Q: Let's begin with the surface the binder covers. What is it like?
A: It is a mixed patch on the gamma subunit of Desulfonema dissimilatory sulfite reductase, made of helices and loops and including the end of the chain. Greasy and aromatic side chains sit among several positively charged ones. The binder is a small helical protein.

Q: Here are the sequences, each numbered from its first residue.
Target: MAQVDFKGKTFDVDEDGFILDYNQFCDEWIEYVKDQEGIDEMTDEHKLVIKVLQEYYEKNGIAPMVRVLSKLTKFKLKHIYELFPSGPGKGACKMAGLPKPTGCV
Starting binder: SREMRQFLAFLRRNGLFFSPQQEIVIVDAAEAIEPDLTEAEARRIAKNEFEKFGGKADGLLELYIQFRRELAAAQ

Co-folded model of the target and the binder:
């Protein structure tokens, strides 16, 4: 529906700011969402959550449900909210470049 | 889990009904929220997780918080 231009890259996004085309995902997308979420620095824990989401999505075609994400990362849901204030859906899945799925909202 | 079956029954007794597919999502979120969180923390997380249920979201949240209180009182 709209476009985001950030650091020389262009991203097509839906009305909630989720990237529409996973193939547009790149490091600049992570940086853009990091700024939007107000995350000061991307720690190894943030990167693990993103990696797990992307690997799961690439294998299964959908985002994991919250308990599955928690199990795969070994992070409790509270800790995921500490890393991504908007939560696993609107925060972490968005940053991972996943489309807005029903199980990740 | 037994607690989640009790929670779904509690929702129904209080007049809040969901499809089987919706119940799966509700249970997934409810089981993911740690029982030892403060009520304020649990409410913040549950509010965000239950947002997808639209017009039923506020009722679901309040019944979930009530259910947590009853579980805590039984401890």
């Amino acid at each position: 529906m709209a476009q985001v231009d950030f650091k020389g890259k262009t991203f097509d996004v839906d009305e909630d700011g989720f990237i529409l085309d996973y193939n547009q995902f790149c490091d600049e997308w992570i940086e853009y969402v990091k700024d939007q979420e107000g995350i000061d620095e991307m720690t190894d824990e943030h990167k693990l959550v993103i990696k797990v989401l992307q690997e799961y999505y690439e294998k299964n075609g959908i985002a994991p449900m919250v308990r599955v994400l928690s199990k795969l990362t070994k992070f409790k849901l509270k800790h995921i909210y500490e890393l991504f204030p908007s939560g696993p859906g609107k925060g972490a899945c968005k940053m991972a470049g996943l489309p807005k799925p029903t199980g990740c909202v | 889990s037994r607690e989640m079956r009790q929670f779904l029954a509690f929702l129904r007794r209080n007049g809040l009904f969901f499809s089987p597919q919706q119940e799966i999502v509700i249970v997934d979120a409810a089981e993911a929220i740690e029982p030892d969180l403060t009520e304020a923390e649990a409410r913040r997380i549950a509010k965000n997780e239950f947002e997808k249920f639209g017009g039923k979201a506020d009722g679901l949240l309040e019944l979930y918080i009530q259910f947590r209180r009853e579980l805590a009182a039984a401890q």
Where do the two meet, and how firm is the evidence?
A: Everything here, structures and binding effects alike, is computed; nothing has been measured at the bench. In the starting model, binder helix 2 brings D28 and E31 to the target's R67, with D28 also touching M65, while A32 rests on L77. In the loop that follows, E34 and L37 meet K76 and K78. On helix 3, E41 pairs with K78, I45 lies against L77 and Y81, N48 and E49 reach Y81, and E51 pairs with K90.

Q: Categorise A46F/E49Q, two replacements on binder helix 3: affinity-enhancing, affinity-reducing, or affinity-neutral.
A: Affinity-reducing, by prediction, so the start remains the best design so far. Position 46 has no steady target contact with either residue. Q49 keeps the hydrogen bond to the target's Y81 and also lies against that ring, but it gives up E49's negative charge. Hydrogen bonds from binder residues E34 and N48 to the target's K78 and K90 disappear too. The trial can't say which replacement is responsible.

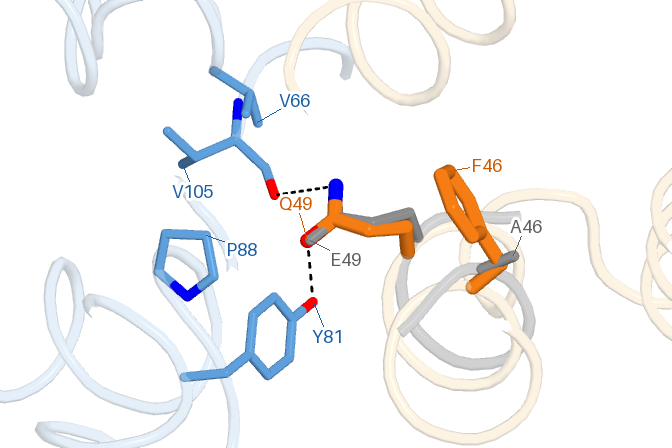
Close-up of E49Q/A46F, with old side chains gray, new ones orange, and target residues V66, Y81, P88 and V105 blue. Here and below, any dashes link polar atoms that lie close in one sampled model; the text follows the consensus of the predictions, so the two can differ.

Q: How's binding affected by I45M/A46F, also on helix 3?
A: Negatively, and by a large predicted margin. I45 rests on the target's L77 and Y81; M45 keeps both and adds K78. F46, like A46, finds no steady partner on the target. The contacts therefore don't explain the drop, and the pair can't be separated. The best design so far is unchanged.

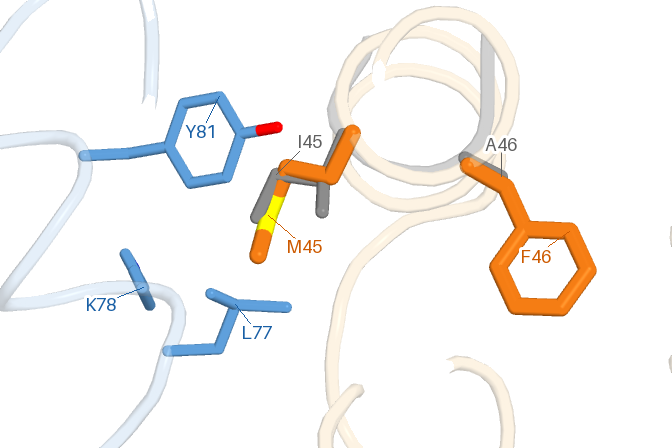
Close-up of I45M/A46F, with target residues L77, K78 and Y81.

Q: May I ask whether the N48R variant binds the target less or more avidly than the best design so far?
A: Less avidly, the prediction says, so N48 stays. On helix 3, N48 hydrogen-bonds to the target's Y81 and K90 and to the backbone of S86. R48 keeps only the contact with Y81. A likely reason is charge: arginine brings a positive group to a spot near the target's positive K90.

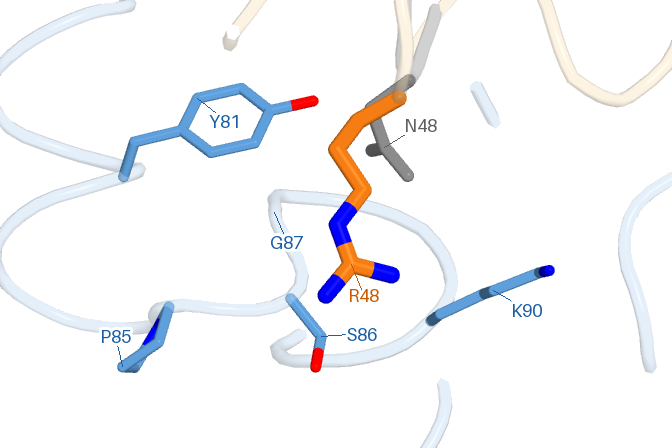
Close-up of N48R, with target residues Y81, P85, S86, G87 and K90.

Q: Is E41M a neutral change as far as binding goes?
A: Yes, neutral: predicted binding is about the same, and the replacement is not carried forward. E41, on helix 3, forms a salt bridge with the target's K78, while M41 has no steady target contact. Perhaps this salt bridge, exposed to water, is worth little overall.

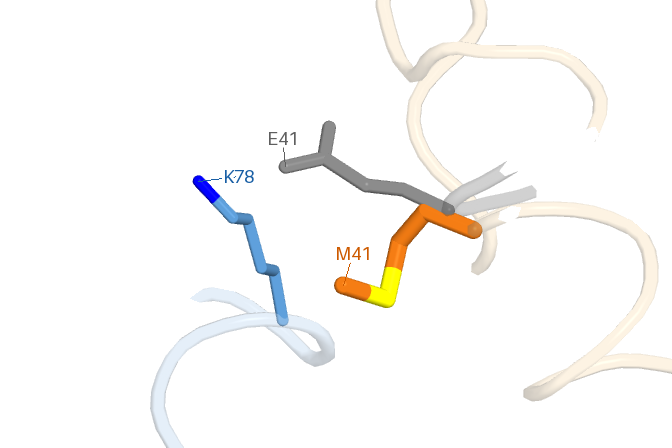
Close-up of E41M, with target residue K78.

Q: After N48I, how well does this binder bind?
A: Probably better than before, so N48I is carried forward. I48 gives up all of N48's hydrogen bonds, to the target's Y81, K90 and the backbone of S86, and keeps the contact with Y81. The inference is that a greasy, uncharged side chain suits the face of that aromatic ring better than asparagine or arginine does.

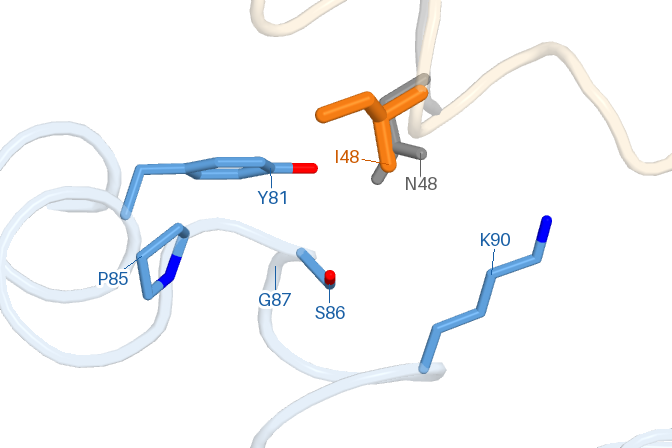
Close-up of N48I, with target residues Y81, P85, S86, G87 and K90.

Q: Does E34R, in the loop after helix 2, impair binding of this binder to the target?
A: Yes, binding is impaired, and the predicted loss is large. E34 lies against the target's K76 and hydrogen-bonds to the backbone of L77 and K78. For R34 the model gives no reliable placement. Swapping a negative side chain for a positive one beside two lysines probably invites repulsion. E34 stays.

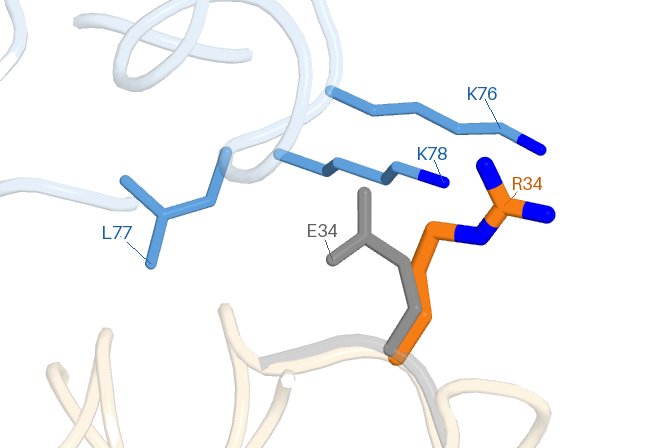
Close-up of E34R, the variant laid onto the earlier design's pose, with target residues K76, L77 and K78.

Q: Categorise A32Y, on helix 2: affinity-enhancing, affinity-reducing, or affinity-neutral.
A: Affinity-reducing, with a large predicted drop, so A32 stays. Alanine touches only the target's L77 here. Y32 touches L77, R67 and S70, yet binder residue E31 loses its packing against R67. The likeliest reading is that the ring is too bulky for a close-fitting spot, and the extra contacts don't repay the disturbance.

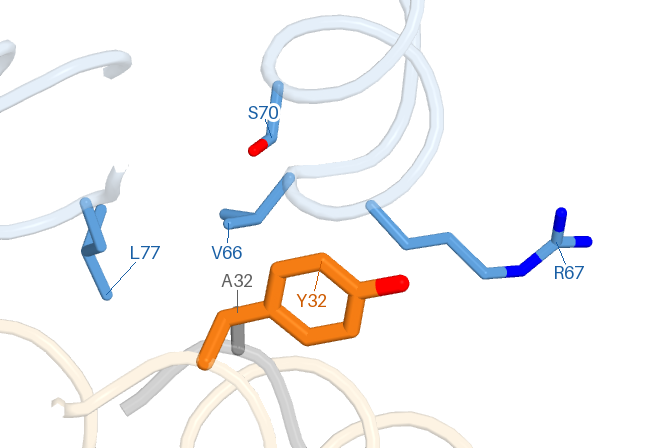
Close-up of A32Y, with target residues V66, R67, S70 and L77.

Q: How's binding affected by Q22L, near the start of helix 2?
A: Negatively, according to the prediction, and Q22 is kept. Q22 has no steady target contact, whereas L22 gains one with V105, the last residue of the target. On paper that looks like a gain, so the contacts don't explain the result.

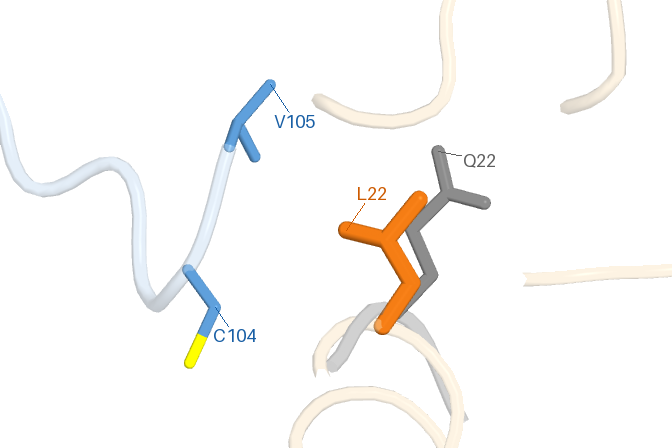
Close-up of Q22L, with target residues C104 and V105.

Q: May I ask whether I24M/A32Y, both on helix 2, binds less or more avidly than the best design so far?
A: Less avidly, and the predicted gap is large. I24 rests on the target's M65 and A32 on L77; neither M24 nor Y32 can be placed with confidence. The tyrosine's bulk may again be a problem, as A32Y alone also falls far behind, but what I24M contributes is unknown. Neither replacement is kept.

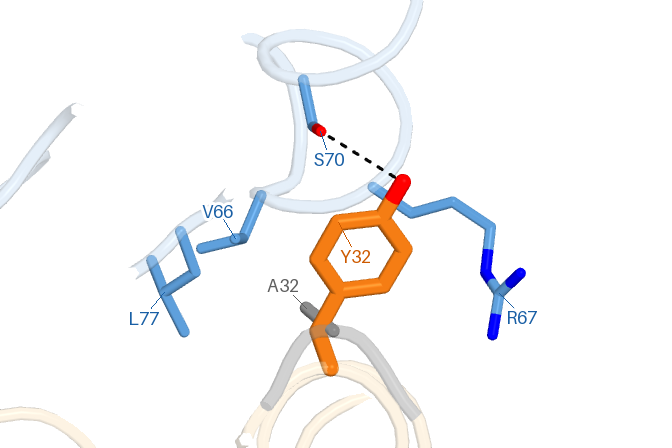
Close-up of A32Y from this trial, with target residues V66, R67, S70 and L77.

Q: Is L37E/E41H a neutral change as far as binding goes? One residue is in the loop, the other on helix 3.
A: No, it's detrimental, with a large predicted loss, so L37 and E41 remain. L37 lies against the target's K78, and E41 forms a salt bridge with it. E37 takes over that salt bridge, while H41 makes only a faint contact. Binder residue E34 also loses its hydrogen bonds to the backbone of L77 and K78, which may matter more than the relocated charge pair. The two replacements aren't tested apart.

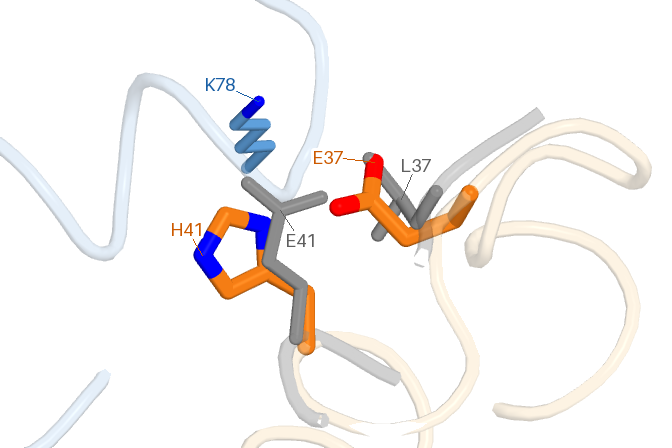
Close-up of L37E/E41H, with target residue K78.

Q: After E49R, how well does this binder bind?
A: Probably much less well than before, so E49 stays. On helix 3, E49 hydrogen-bonds to the target's Y81 and rests against it. R49 has no dependable position in the model. Reversing the charge is a plausible cause, since this side of the target carries the lysines K78 and K90.

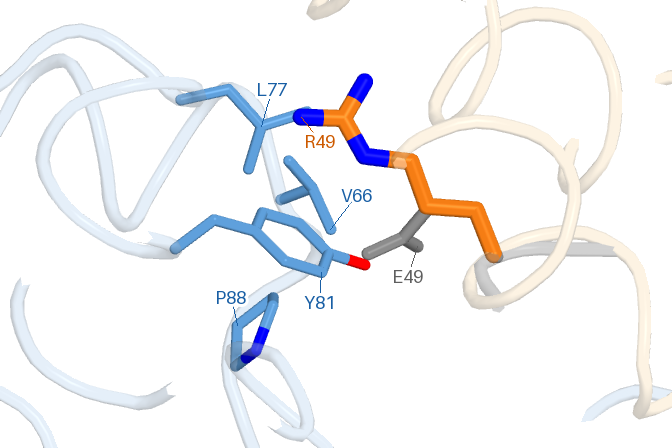
Close-up of E49R, the variant laid onto the earlier design's pose, with target residues V66, L77, Y81 and P88.

Q: Does A29K, on helix 2, impair binding of this binder to the target?
A: No, it improves predicted binding, and A29K joins N48I in the best design so far. A29 has no steady target contact. K29 is long enough to reach the end of the target chain, where it hydrogen-bonds to the backbone of V105, and that new bond may be the source of the gain. Elsewhere, binder E49 picks up P88, while A32 lets go of L77.

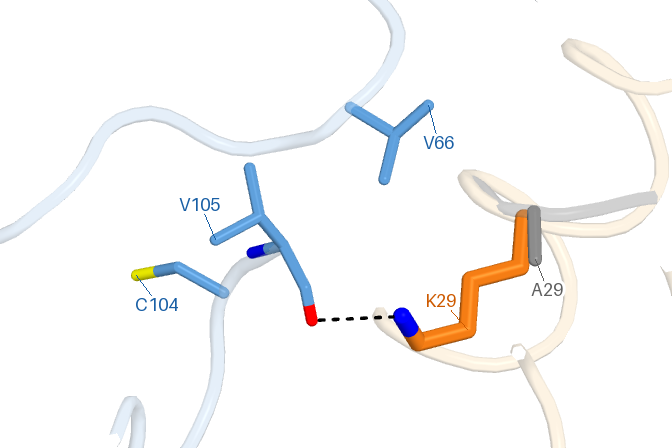
Close-up of A29K, with target residues V66, C104 and V105.

Q: Categorise A32H/I48E, one replacement on each of the two contacting helices: affinity-enhancing, affinity-reducing, or affinity-neutral.
A: Affinity-reducing, by a large predicted margin, and neither is kept. A32 now rests on the target's V66, and I48 on Y81. Neither H32 nor E48 settles into a trustworthy position. A larger, polar side chain at 32 and a charge in place of a greasy group at 48 could each do harm, but the trial doesn't divide the blame.

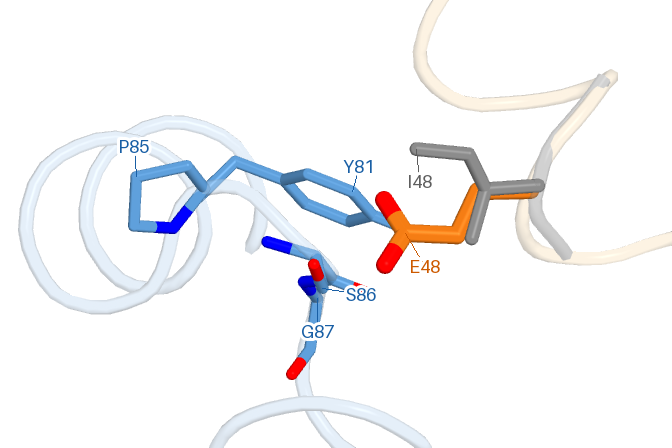
Close-up of I48E, the variant laid onto the earlier design's pose, with target residues Y81, P85, S86 and G87.

Q: How's binding affected by E34R when it is tried on the design that carries N48I and A29K?
A: Negatively, and again the predicted loss is large. E34 touches the target's K76, L77 and K78 and hydrogen-bonds to the backbone of the latter two. R34 still can't be placed reliably. The same inference holds: a positive side chain is poorly suited to a site lined with lysines. E34 stays.

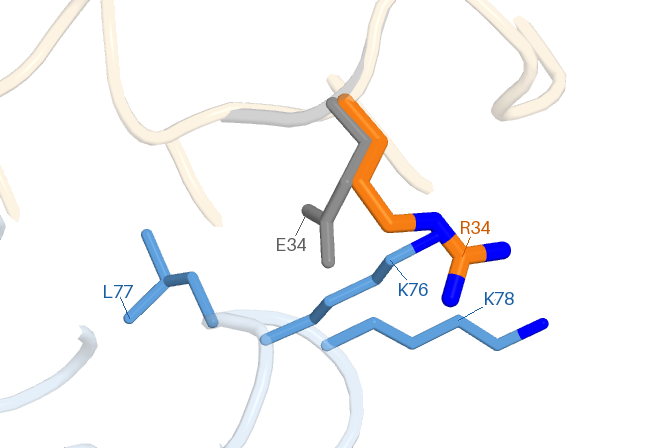
Close-up of E34R, the variant laid onto the earlier design's pose, with target residues K76, L77 and K78.

Q: May I ask whether K52P/G55D, in the loop after helix 3, binds less or more avidly than the best design so far?
A: More avidly, the prediction says, so both replacements are carried forward. K52 rests on the target's G103, and P52 only grazes it. Position 55 has no steady target contact before or after. The contacts don't account for the gain, and the credit can't be assigned to either replacement.

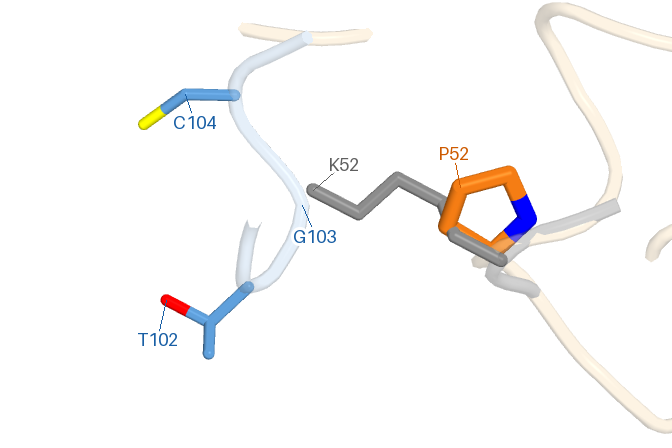
Close-up of K52P, with target residues T102, G103 and C104.

Q: After A32F/E34Y, how well does this binder bind?
A: Probably much less well than before, so A32 and E34 are retained. F32 touches the target's V66, S70, K76 and L77, where A32 touches V66 alone. Y34 loses E34's contacts with K76 and K78 and its hydrogen bonds to the backbone of L77 and K78. Bulk at 32 and the lost bonds at 34 are both plausible causes, but they come together here.

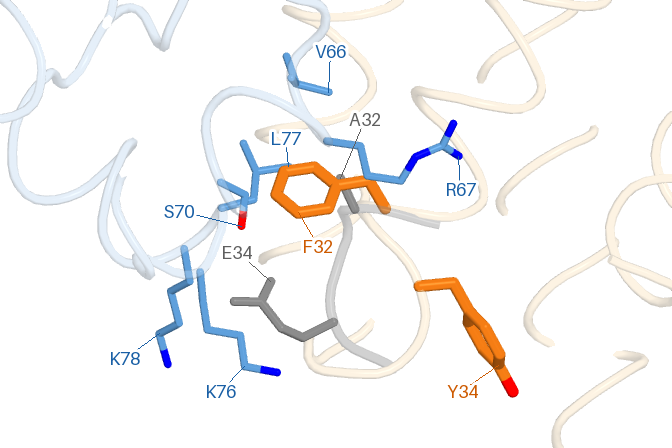
Close-up of A32F/E34Y, with target residues V66, R67, S70, K76, L77 and K78.

Q: Is E31A/E51P a neutral change as far as binding goes? E31 is on helix 2 and E51 on helix 3.
A: No, it's detrimental, with a large predicted loss, and neither is adopted. E31 forms a salt bridge with the target's R67, and E51 with K90. A31 still touches R67 but can't pair with its charge, and P51 has no steady target contact. Losing both charge pairs is a reasonable explanation, though proline may also disturb the helix.

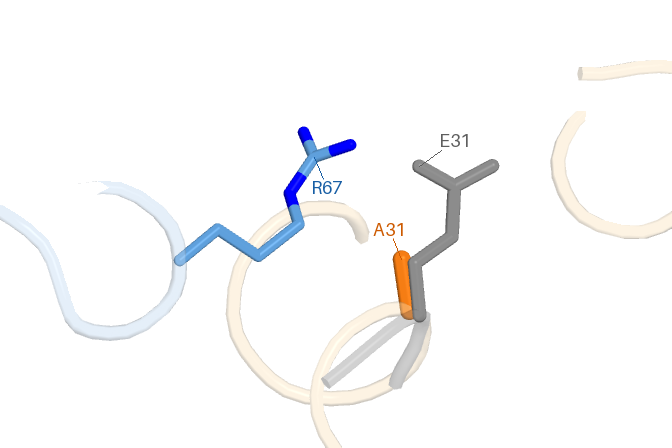
Close-up of E31A, with target residue R67.

Q: Does K29S/I48N impair binding of this binder to the target?
A: Yes, binding is impaired, by prediction, so K29 and I48 stay. K29 now only skims the target's V66 and its last three residues, and S29 reaches nothing steadily. N48 recovers hydrogen bonds to Y81, K90 and the backbone of S86, but binding still weakens in the model. That fits the earlier preference for a greasy residue at 48, though the serine may share the blame.

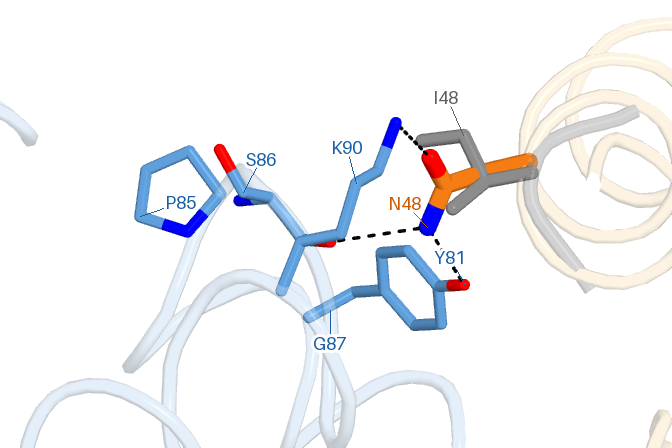
Close-up of I48N, with target residues Y81, P85, S86, G87 and K90.

Q: Categorise P52E, in the loop after helix 3: affinity-enhancing, affinity-reducing, or affinity-neutral.
A: Affinity-neutral: predicted binding is about the same, and P52 is kept. P52 has only a slight contact with the target's G103, whereas E52 hydrogen-bonds to its backbone. Binder E49 loses its contact with P88, which may offset the new bond.

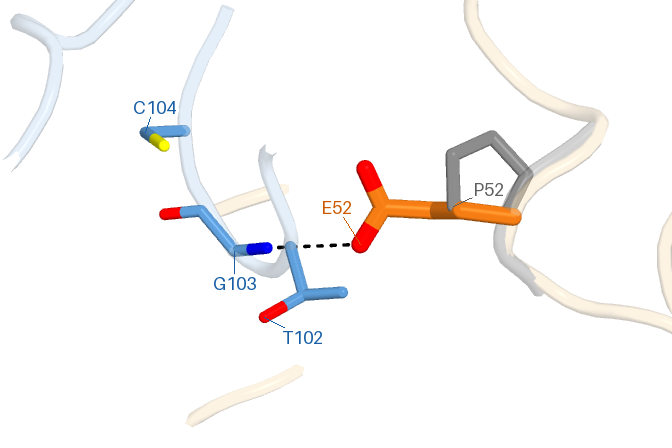
Close-up of P52E, with target residues T102, G103 and C104.

Q: Which design ends up on top, and how does it compare with the start?
A: The one carrying A29K, N48I, K52P and G55D. It is predicted to bind far better than the start, and its modelled interface is confident.
Best design: SREMRQFLAFLRRNGLFFSPQQEIVIVDKAEAIEPDLTEAEARRIAKIEFEPFGDKADGLLELYIQFRRELAAAQ

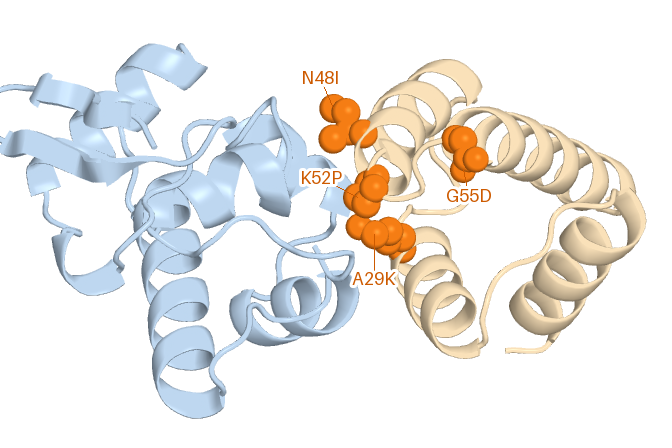
The whole final complex, target pale blue and binder pale orange, with the side chains that differ from the start as orange spheres.

Q: So what does this target want from a binder?
A: The predictions favor negative side chains facing its positive ones. E34 is the clearest case: arginine fails there twice, and tyrosine fails alongside another replacement. E49 is best left alone, since arginine is costly, while glutamine is tested only with A46F. E31 and E51 pair with R67 and K90, but they are only ever replaced together. Not every salt bridge counts equally, as E41M costs nothing noticeable.

At 48, facing Y81, the predictions favor greasy isoleucine over asparagine or arginine. At 32 they favor small alanine: tyrosine alone is costly, and histidine and phenylalanine fail in company. I45 and L37 supply greasy contacts to L77, Y81 and K78, though their own replacements are never isolated. At 29, a lysine that can reach the end of the target chain looks helpful. At 52, proline and glutamate come out level, and the benefit of K52P/G55D remains unexplained.

What to avoid, then, is positive charge at 34, 48 or 49, and bulk at 32. Nor should contacts simply be counted: Q22L and A32Y both add some, and both are predicted to bind less well.